Designing an antibody against a putative acyl carrier protein

The target is a putative acyl carrier protein from Terriglobia: MNTVNQEHILTDVLNLLKDLSRDWEYSGEITPDTLIFADLGFESIDAVILASFVQKHYGRPFPFPQLLAEIGQRDTKDLRISELVGFIHQHLNGAAAAGAHS

The starting antibody Fv, numbered sequentially along each chain, is: VH: QVQLQQPGAELVMPGASVKLSCKASGYTYTYSFMHWVKQRPGEGLEWIGEIDPGYGIINDNQKFKGKATLTVDKSSSTAYMQLSSLTSEDSAVYYCARTDLTEFFSFGMDYWGQGTSVTVSS VL: DIQMTQSPSSLSASLGGKVTITCKASQDIYYYVAWYQHKPGKGPRLLIHYHSILQPGIPSRFSGSGSGRDYSFSISNLEPVDIATYYCLQGSVYDTFGAGTKLELK

In silico complex, binder last:
């Protein structure tokens, strides 16, 4: 049963997002279904900073360029918080890069 | 147009502290990491740490814990590194360098200061 | 911490020749490698970022490649201006330089 690990990762991601909200105005609730680019209004720099913070928080590299390539092939070029959590969870457990879909 | 300005040299006494500066210009200071790198005479480059001027998050090399303290002043676009309890092993050139975060996959230290030569005299 | 093992520590090569320098990481680093040139009295110069992408203004005789833990950097058609020390850097988690490779001409 690995639900504690994903819940922990979700908490970490939400805390990292809180740290990134410098001049950023978002009044909505942030949930696992929240879209990083469309709902949070992230630009490329915000995604790069978030990716860097994730890697430093967990102390290991993650294949974020592969994730971005997958996102670029979607009809809606975006990523839900839950998908980011799943990506992190897979690579903390040694799984192949960016297996998330939606 | 990007410039990182560092003082050329510092002569300091053993046991003292020194605060090195790195003044940035020509780019948006808060959309970058500022790094510090040490090079002793005849030796290779050694990463000390980095600081994010926007969020103030510091990531540093465990080897320099207690030796180097990184800070920033956003209003003057100046990064600082304080070296404490100086010994002859701290005599080195210290570079500041930035990583530009405005483009994805552009992660390396693309602009460097000219370095500050710190000499710890007996 | 991620270790970067750079080889060789020194090289001697002829003008017009080709050299290859390698860096091996202690774990997969997913292309987070940069290559630097360093000459005495100057700050280091970024040549290649993200394992293979040349910085603007860097000649195409410089190249980088690799994957996983194993990365290579090459200079072809060596010129006298290429005499320098070269470093790899992994930049994914707590940046780590390789030990450096001093390039000399025969």

All structures and binding effects here are computer predictions, not laboratory measurements.

1. Problem: VH Tyr31, in CDR-H1, rests on target Ile45. What is the verdict on changing tyrosine 31 to leucine? Solution: Indifferent, with no real change in predicted binding. Leucine only grazes Ile45, so this contact probably contributes little. The starting design remains the reference.

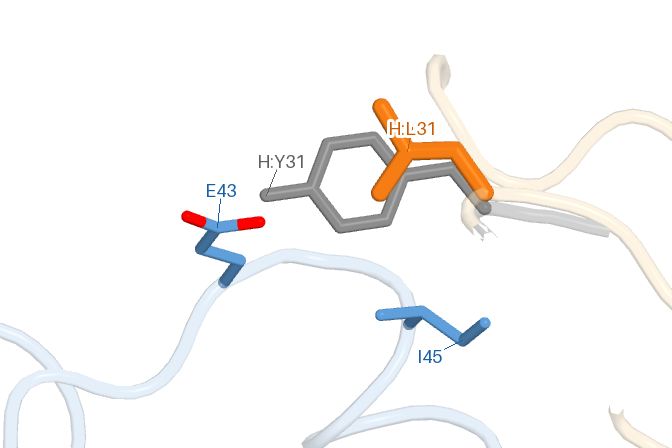
VH tyrosine 31 to leucine near target Glu43 and Ile45, with the old binder overlaid on the new pose (old side chain gray, new orange, target blue). Each close-up shows one of several predicted models, with close polar atoms joined by dashes; the text counts only contacts that most of the models share.

2. Problem: In CDR-L1, VL Asp28 grazes target Pro61, while VL Tyr32 hydrogen-bonds to target Gln55 and lies against Pro65. With aspartate 28 to serine and tyrosine 32 to histidine, is binding tighter or looser? Solution: Far looser, the model predicts, and no reliable pose emerges. The shorter histidine may miss Gln55, but either change could be responsible.

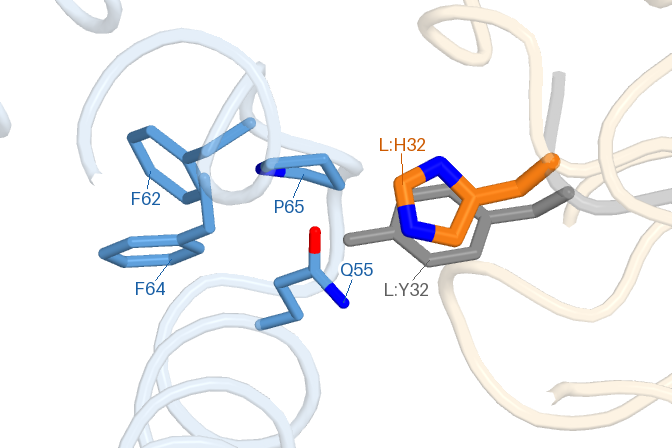
VL tyrosine 32 to histidine, with target Gln55, Phe62, Phe64 and Pro65.

3. Problem: VH Phe33 brushes target Ser52, VH Tyr55 covers target Leu20 and Ile49, and VL Tyr30 lies along the target's Pro61–Pro63 loop. How is binding affected by phenylalanine 33 to isoleucine, tyrosine 55 to tryptophan and tyrosine 30 to tryptophan? Solution: Very negatively, by prediction, leaving the pose uncertain. The bulkier tryptophans may not fit, though no change is tested alone.

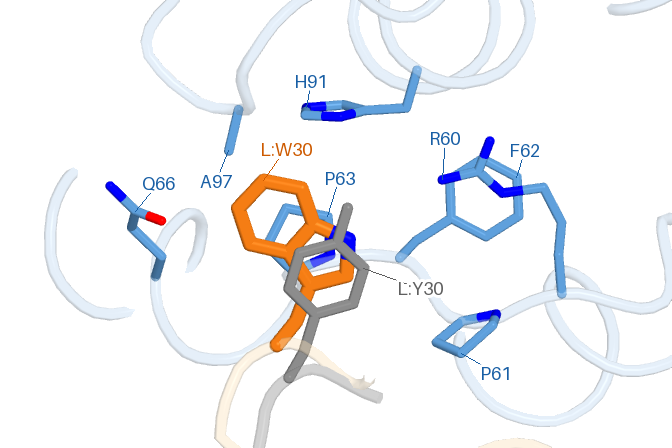
VL tyrosine 30 to tryptophan, with target Arg60 through Pro63.

4. Problem: VH Ile57, in CDR-H2, touches target Phe53. Does isoleucine 57 to arginine strengthen or weaken the complex? Solution: It strengthens the modelled complex, and this mutant becomes the reference. Arginine keeps the Phe53 contact and forms a salt bridge with target Asp19. Its long stem and charged tip seem to suit a hydrophobic patch bordered by an acid.

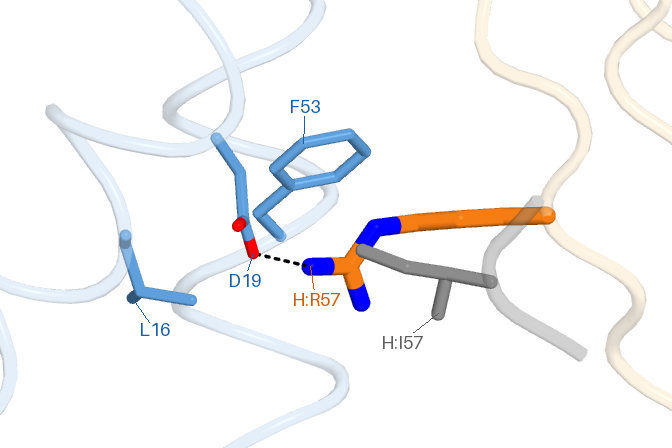
VH isoleucine 57 to arginine, with target Leu16, Asp19 and Phe53.

5. Problem: VH Leu101, in CDR-H3, meets target Ile45 and Ile49, and VL Tyr50 meets target Pro65. How do leucine 101 to proline and tyrosine 50 to arginine look? Solution: Poor; predicted binding deteriorates sharply, with no dependable pose. Proline could distort the loop, or arginine could suit the nonpolar Pro65 badly.

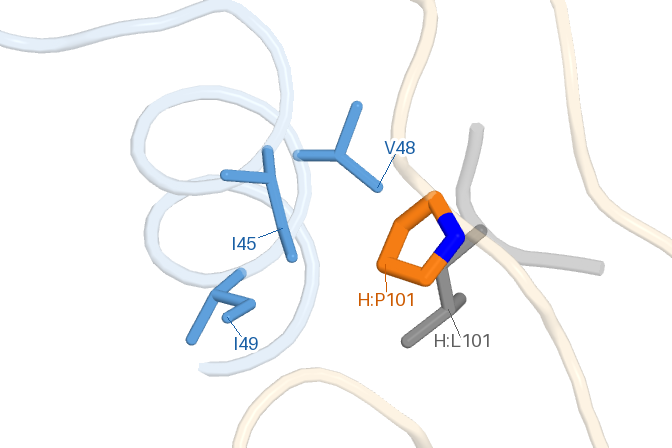
VH leucine 101 to proline, with target Ile45, Val48 and Ile49.

6. Problem: VH Phe104 contacts target Ser44, Val48 and Leu68. VL Val93, in CDR-L3, contacts target Gln55, Lys56 and Gly59 through Pro61. What is the verdict on phenylalanine 104 to aspartate with valine 93 to alanine? Solution: Favorable, with stronger predicted binding, so both enter the reference. VH Asp104 makes no lasting contact, and VL Ala93 keeps only Gly59 and Arg60. VL Tyr50 gains a hydrogen bond to target Gln66, while VL Ser92 loses its backbone bond to Gln55. These contacts do not readily explain the gain.

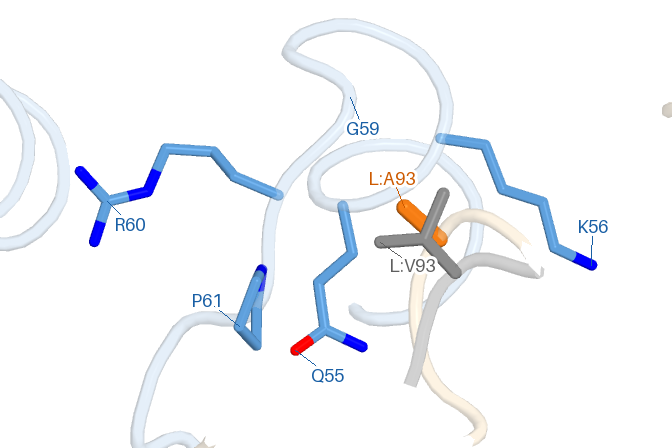
VL valine 93 to alanine, with target Gln55, Lys56 and Gly59 through Pro61.

7. Problem: VH Glu103 skims target Val48, VL His51 has no stable contact, and VL Ser92 touches target Pro61. Do glutamate 103 to aspartate, histidine 51 to alanine and serine 92 to glycine give tighter or looser binding? Solution: About equally tight in the model, so the reference stands. Only the glycine engages, bonding to target Gln55 through its backbone. VL Tyr94 bonds to the target Lys56 backbone, but VL Tyr50 loses its bond to target Gln66, perhaps an even trade.

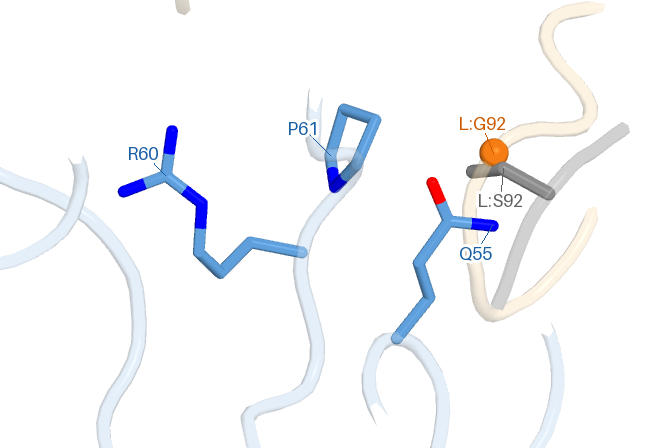
VL serine 92 to glycine, with target Gln55, Arg60 and Pro61.

8. Problem: VL Tyr32 hydrogen-bonds to target Gln55 and the Phe62 backbone, and presses on Pro61 and Pro65. How is binding affected by tyrosine 32 to isoleucine? Solution: Predicted binding falls steeply, and no trustworthy pose remains. This single change suggests that the site needs tyrosine's combination of a flat ring for the prolines and a hydroxyl for hydrogen bonding.

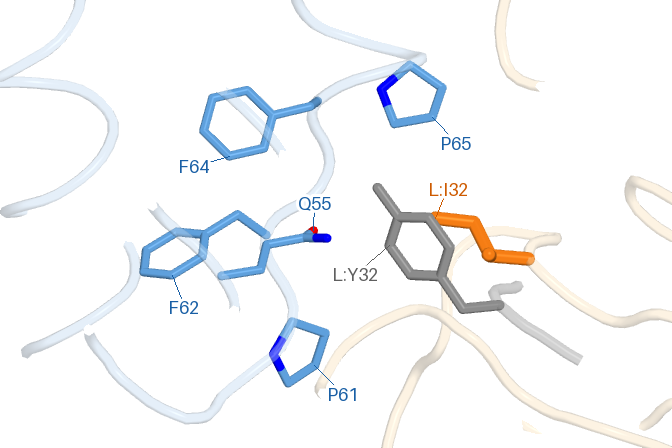
VL tyrosine 32 to isoleucine, with target Gln55, Pro61, Phe62, Phe64 and Pro65.

9. Problem: VH Phe33 rests on target Ser52, VH Asp52 grazes target Phe53, and VL Ile53 has no stable contact. Do phenylalanine 33 to tyrosine, aspartate 52 to phenylalanine and isoleucine 53 to threonine strengthen or weaken the complex? Solution: They strengthen it computationally, and all join the reference. VH Tyr33 hydrogen-bonds to target Ser52 and touches Lys56, VH Phe52 covers target Ile49 and Phe53, and the threonine stays unengaged. Matching hydroxyl to hydroxyl and ring to hydrophobic helix face plausibly helps, though the credit cannot be divided.

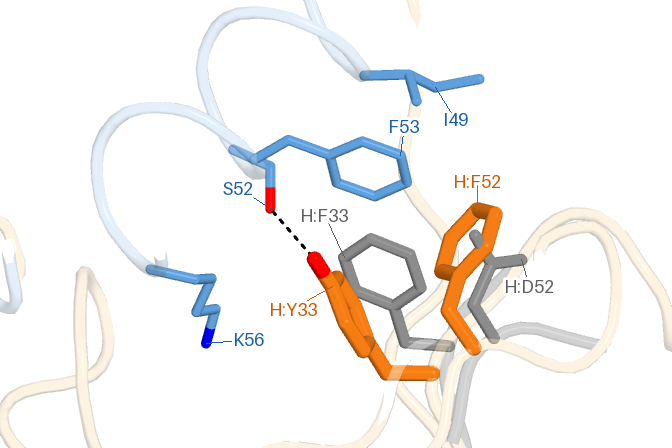
VH phenylalanine 33 to tyrosine and aspartate 52 to phenylalanine, with target Ile49, Ser52, Phe53 and Lys56.

10. Problem: VH Glu103 now touches target Ser44 and Ile45, and VL Ser92 still touches target Pro61. How do glutamate 103 to aspartate and serine 92 to glycine look? Solution: Unremarkable, with predicted binding about level, and neither is kept. Aspartate loses its hold while glycine's backbone bonds to target Gln55, effects that may be minor or offsetting.

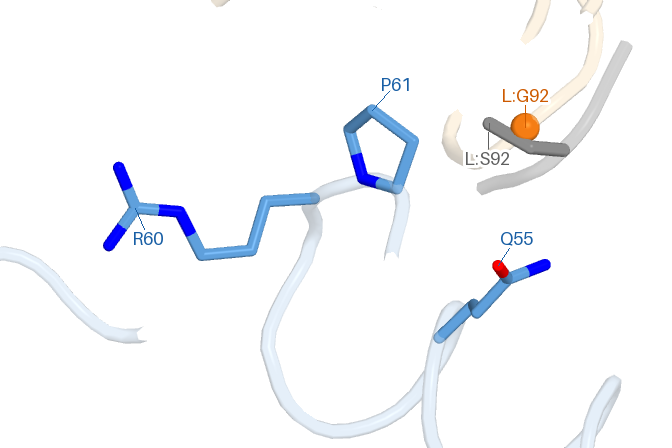
VL serine 92 to glycine, with target Gln55, Arg60 and Pro61.

11. Problem: VH Glu50 forms a salt bridge with target Lys56, VL Asp28 brushes target Pro61, and VL Tyr30 spans target Pro61 through Pro63. What is the verdict on glutamate 50 to tyrosine, aspartate 28 to methionine and tyrosine 30 to valine? Solution: Very unfavorable, with much weaker predicted binding and an unsettled pose. Removing the charge pair or the broad ring could each explain it.

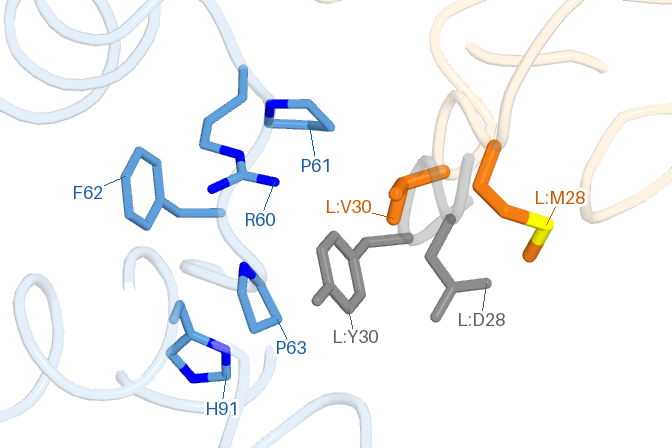
VL tyrosine 30 to valine and aspartate 28 to methionine, with target Arg60 through Pro63 and His91.

12. Problem: VH Gly56 and VL Gly91 lack stable contacts, while VL Ser92 touches target Pro61. Do glycine 56 to aspartate, glycine 91 to asparagine and serine 92 to glycine give tighter or looser binding? Solution: Tighter, the model predicts, making this the reference. VL Gly92 bonds to target Gln55, and VH Phe107 settles on target Val48 and Ser52. Aspartate and asparagine make no lasting contact. Since earlier mutants with Gly92 gained nothing, these two may help indirectly by shaping their loops.

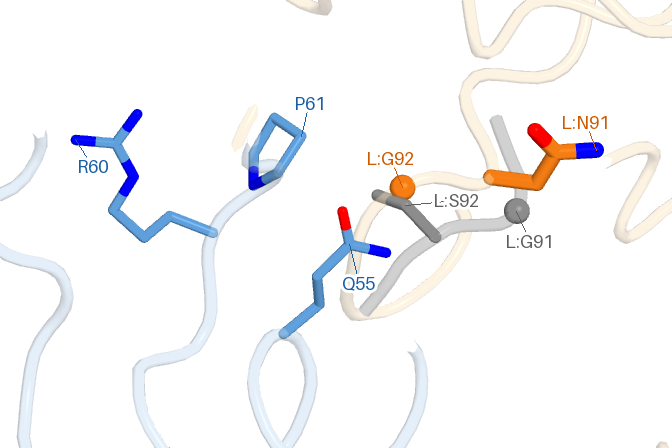
VL serine 92 to glycine and glycine 91 to asparagine, with target Gln55, Arg60 and Pro61.

13. Problem: VH Phe105 sits among target Val48, Ala51, Phe64, Pro65 and Leu68. VL Tyr94 bonds to the target Lys56 backbone and touches Gly59. How is binding affected by phenylalanine 105 to leucine and tyrosine 94 to leucine? Solution: Hardly at all in the prediction, so the reference stays. VH Leu105 retains Val48, Pro65 and Leu68, apparently enough hydrophobic cover. VL Leu94 only skims Lys56, but a new backbone bond from VL Ala93 may compensate.

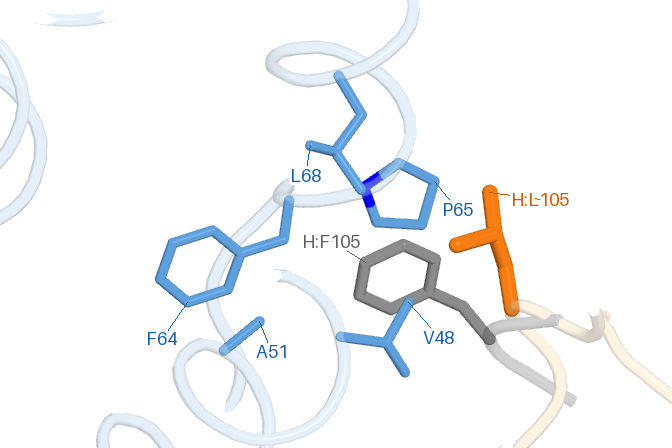
VH phenylalanine 105 to leucine, with target Val48, Ala51, Phe64, Pro65 and Leu68.

14. Problem: VL Gly92 bonds through its backbone to target Gln55. Does glycine 92 to leucine strengthen or weaken the complex? Solution: It weakens the modelled complex. Leucine keeps the bond and adds contacts with target Gln55, Gly59 and Arg60, but the pose shifts and VH Phe105 leaves target Phe64 and Pro65. There seems to be room for glycine or serine, but little more.

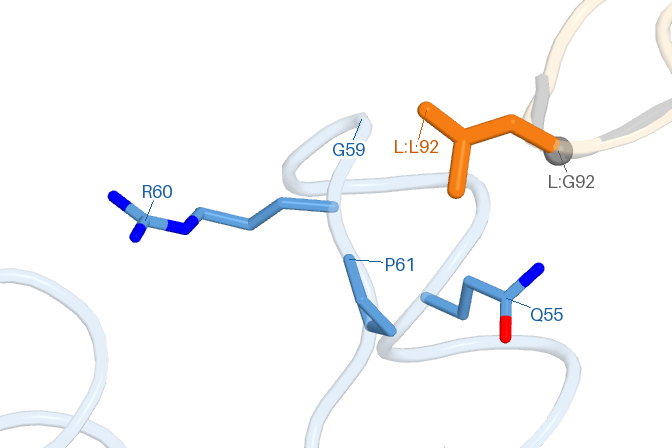
VL glycine 92 to leucine, old binder overlaid on the new pose, with target Gln55 and Gly59 through Pro61.

15. Problem: VH Glu103 grazes target Val48, and VH Phe107 covers target Val48 and Ser52. How do glutamate 103 to aspartate and phenylalanine 107 to asparagine look? Solution: Unremarkable; predicted binding is much the same, and the reference holds. Neither new residue stays in contact, but VH Phe105 picks up target Ser52, perhaps covering for the missing ring.

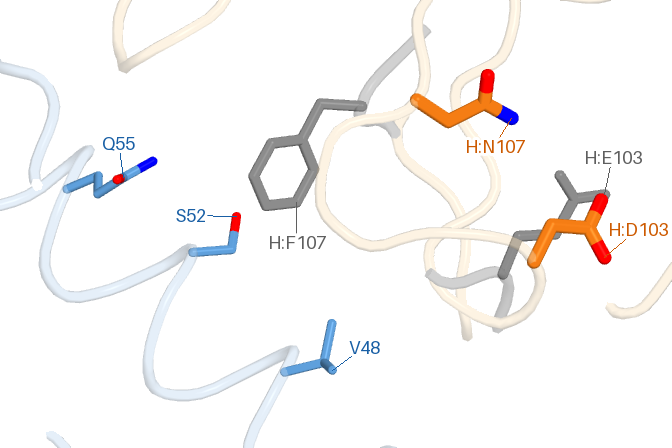
VH phenylalanine 107 to asparagine and glutamate 103 to aspartate, with target Val48, Ser52 and Gln55.

16. Problem: VH Leu101 lies on target Val48 and Ile49. VL Tyr32 bonds to target Gln55 and Phe62, and VL Tyr50 bonds to target Gln66, both touching Pro65. What is the verdict on leucine 101 to asparagine, tyrosine 32 to valine and tyrosine 50 to methionine? Solution: Far weaker predicted binding, in a shifted pose. Asparagine bonds to target Ser52, while valine and methionine touch only target Pro61. Given mutant 8, losing VL Tyr32 is the leading suspect.

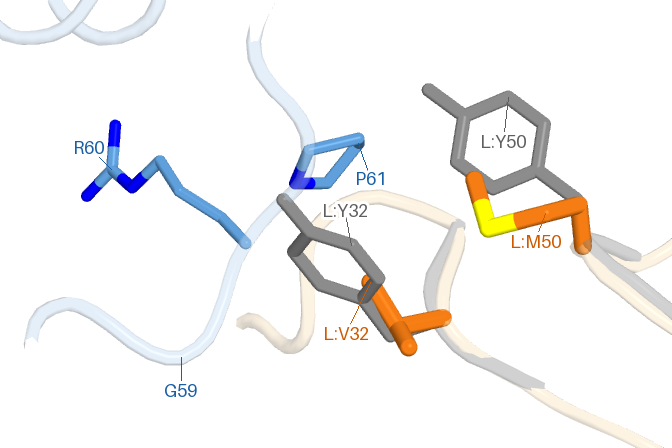
VL tyrosine 32 to valine and tyrosine 50 to methionine, old binder overlaid on the new pose, with target Gly59 through Pro61.

17. Problem: The VH Gly54 backbone bonds to target Arg22, while VL Tyr50 touches target Pro65 and bonds to Gln66. Do glycine 54 to glutamine and tyrosine 50 to methionine give tighter or looser binding? Solution: About equally tight by prediction, and neither is kept. Glutamine merely brushes target Asp23, and methionine retains Pro65, so both lost hydrogen bonds appear dispensable.

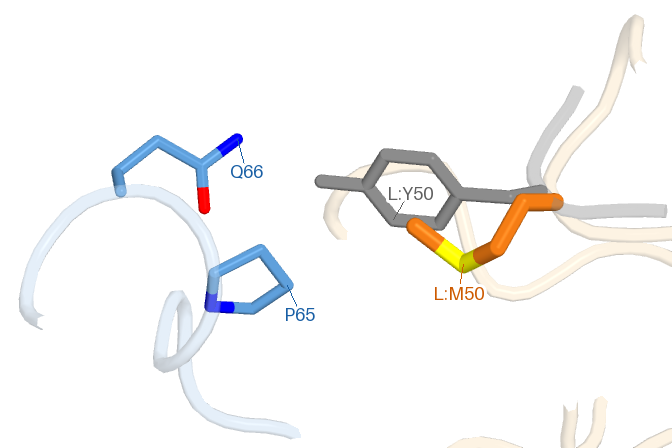
VL tyrosine 50 to methionine, with target Pro65 and Gln66.

The best design is mutant 12, which also carries the changes of mutants 4, 6 and 9. It has a confidently modelled interface and far better predicted binding than the start: VH: QVQLQQPGAELVMPGASVKLSCKASGYTYTYSYMHWVKQRPGEGLEWIGEIFPGYDRINDNQKFKGKATLTVDKSSSTAYMQLSSLTSEDSAVYYCARTDLTEDFSFGMDYWGQGTSVTVSS VL: DIQMTQSPSSLSASLGGKVTITCKASQDIYYYVAWYQHKPGKGPRLLIHYHSTLQPGIPSRFSGSGSGRDYSFSISNLEPVDIATYYCLQNGAYDTFGAGTKLELK

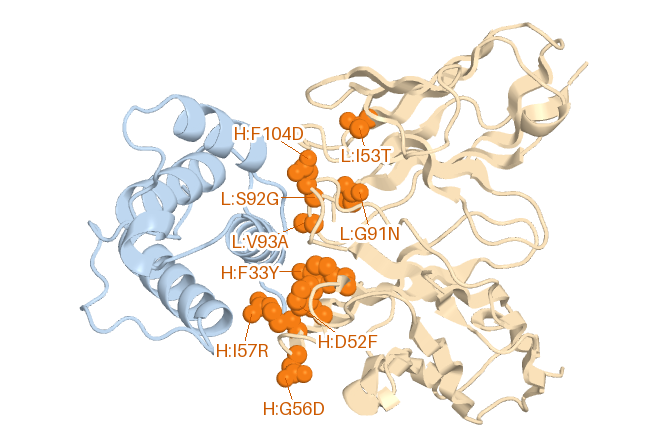
The final complex, target pale blue and binder pale orange, with side chains that differ from the start as orange spheres.

What does this target want? The predictions most clearly favor tyrosine at VL 32, pairing with target Gln55 and Phe62 beside two prolines, and arginine at VH 57, reaching target Asp19 across Phe53. They also favor VH Tyr33 and Phe52, introduced together, against the target's Ile49–Phe53 helix face. VH 105 appears to need hydrophobic bulk, whether phenylalanine or leucine, and small residues suit VL 92 and 93.

VL Tyr30 on the target's proline loop, VH Tyr55 and Leu101 on its hydrophobic surface, and VH Glu50 opposite its Lys56 look worth keeping, although each was replaced only alongside other changes. The predictions argue against replacing VL Tyr32 or crowding VL 92, where extra contacts came with a displaced pose.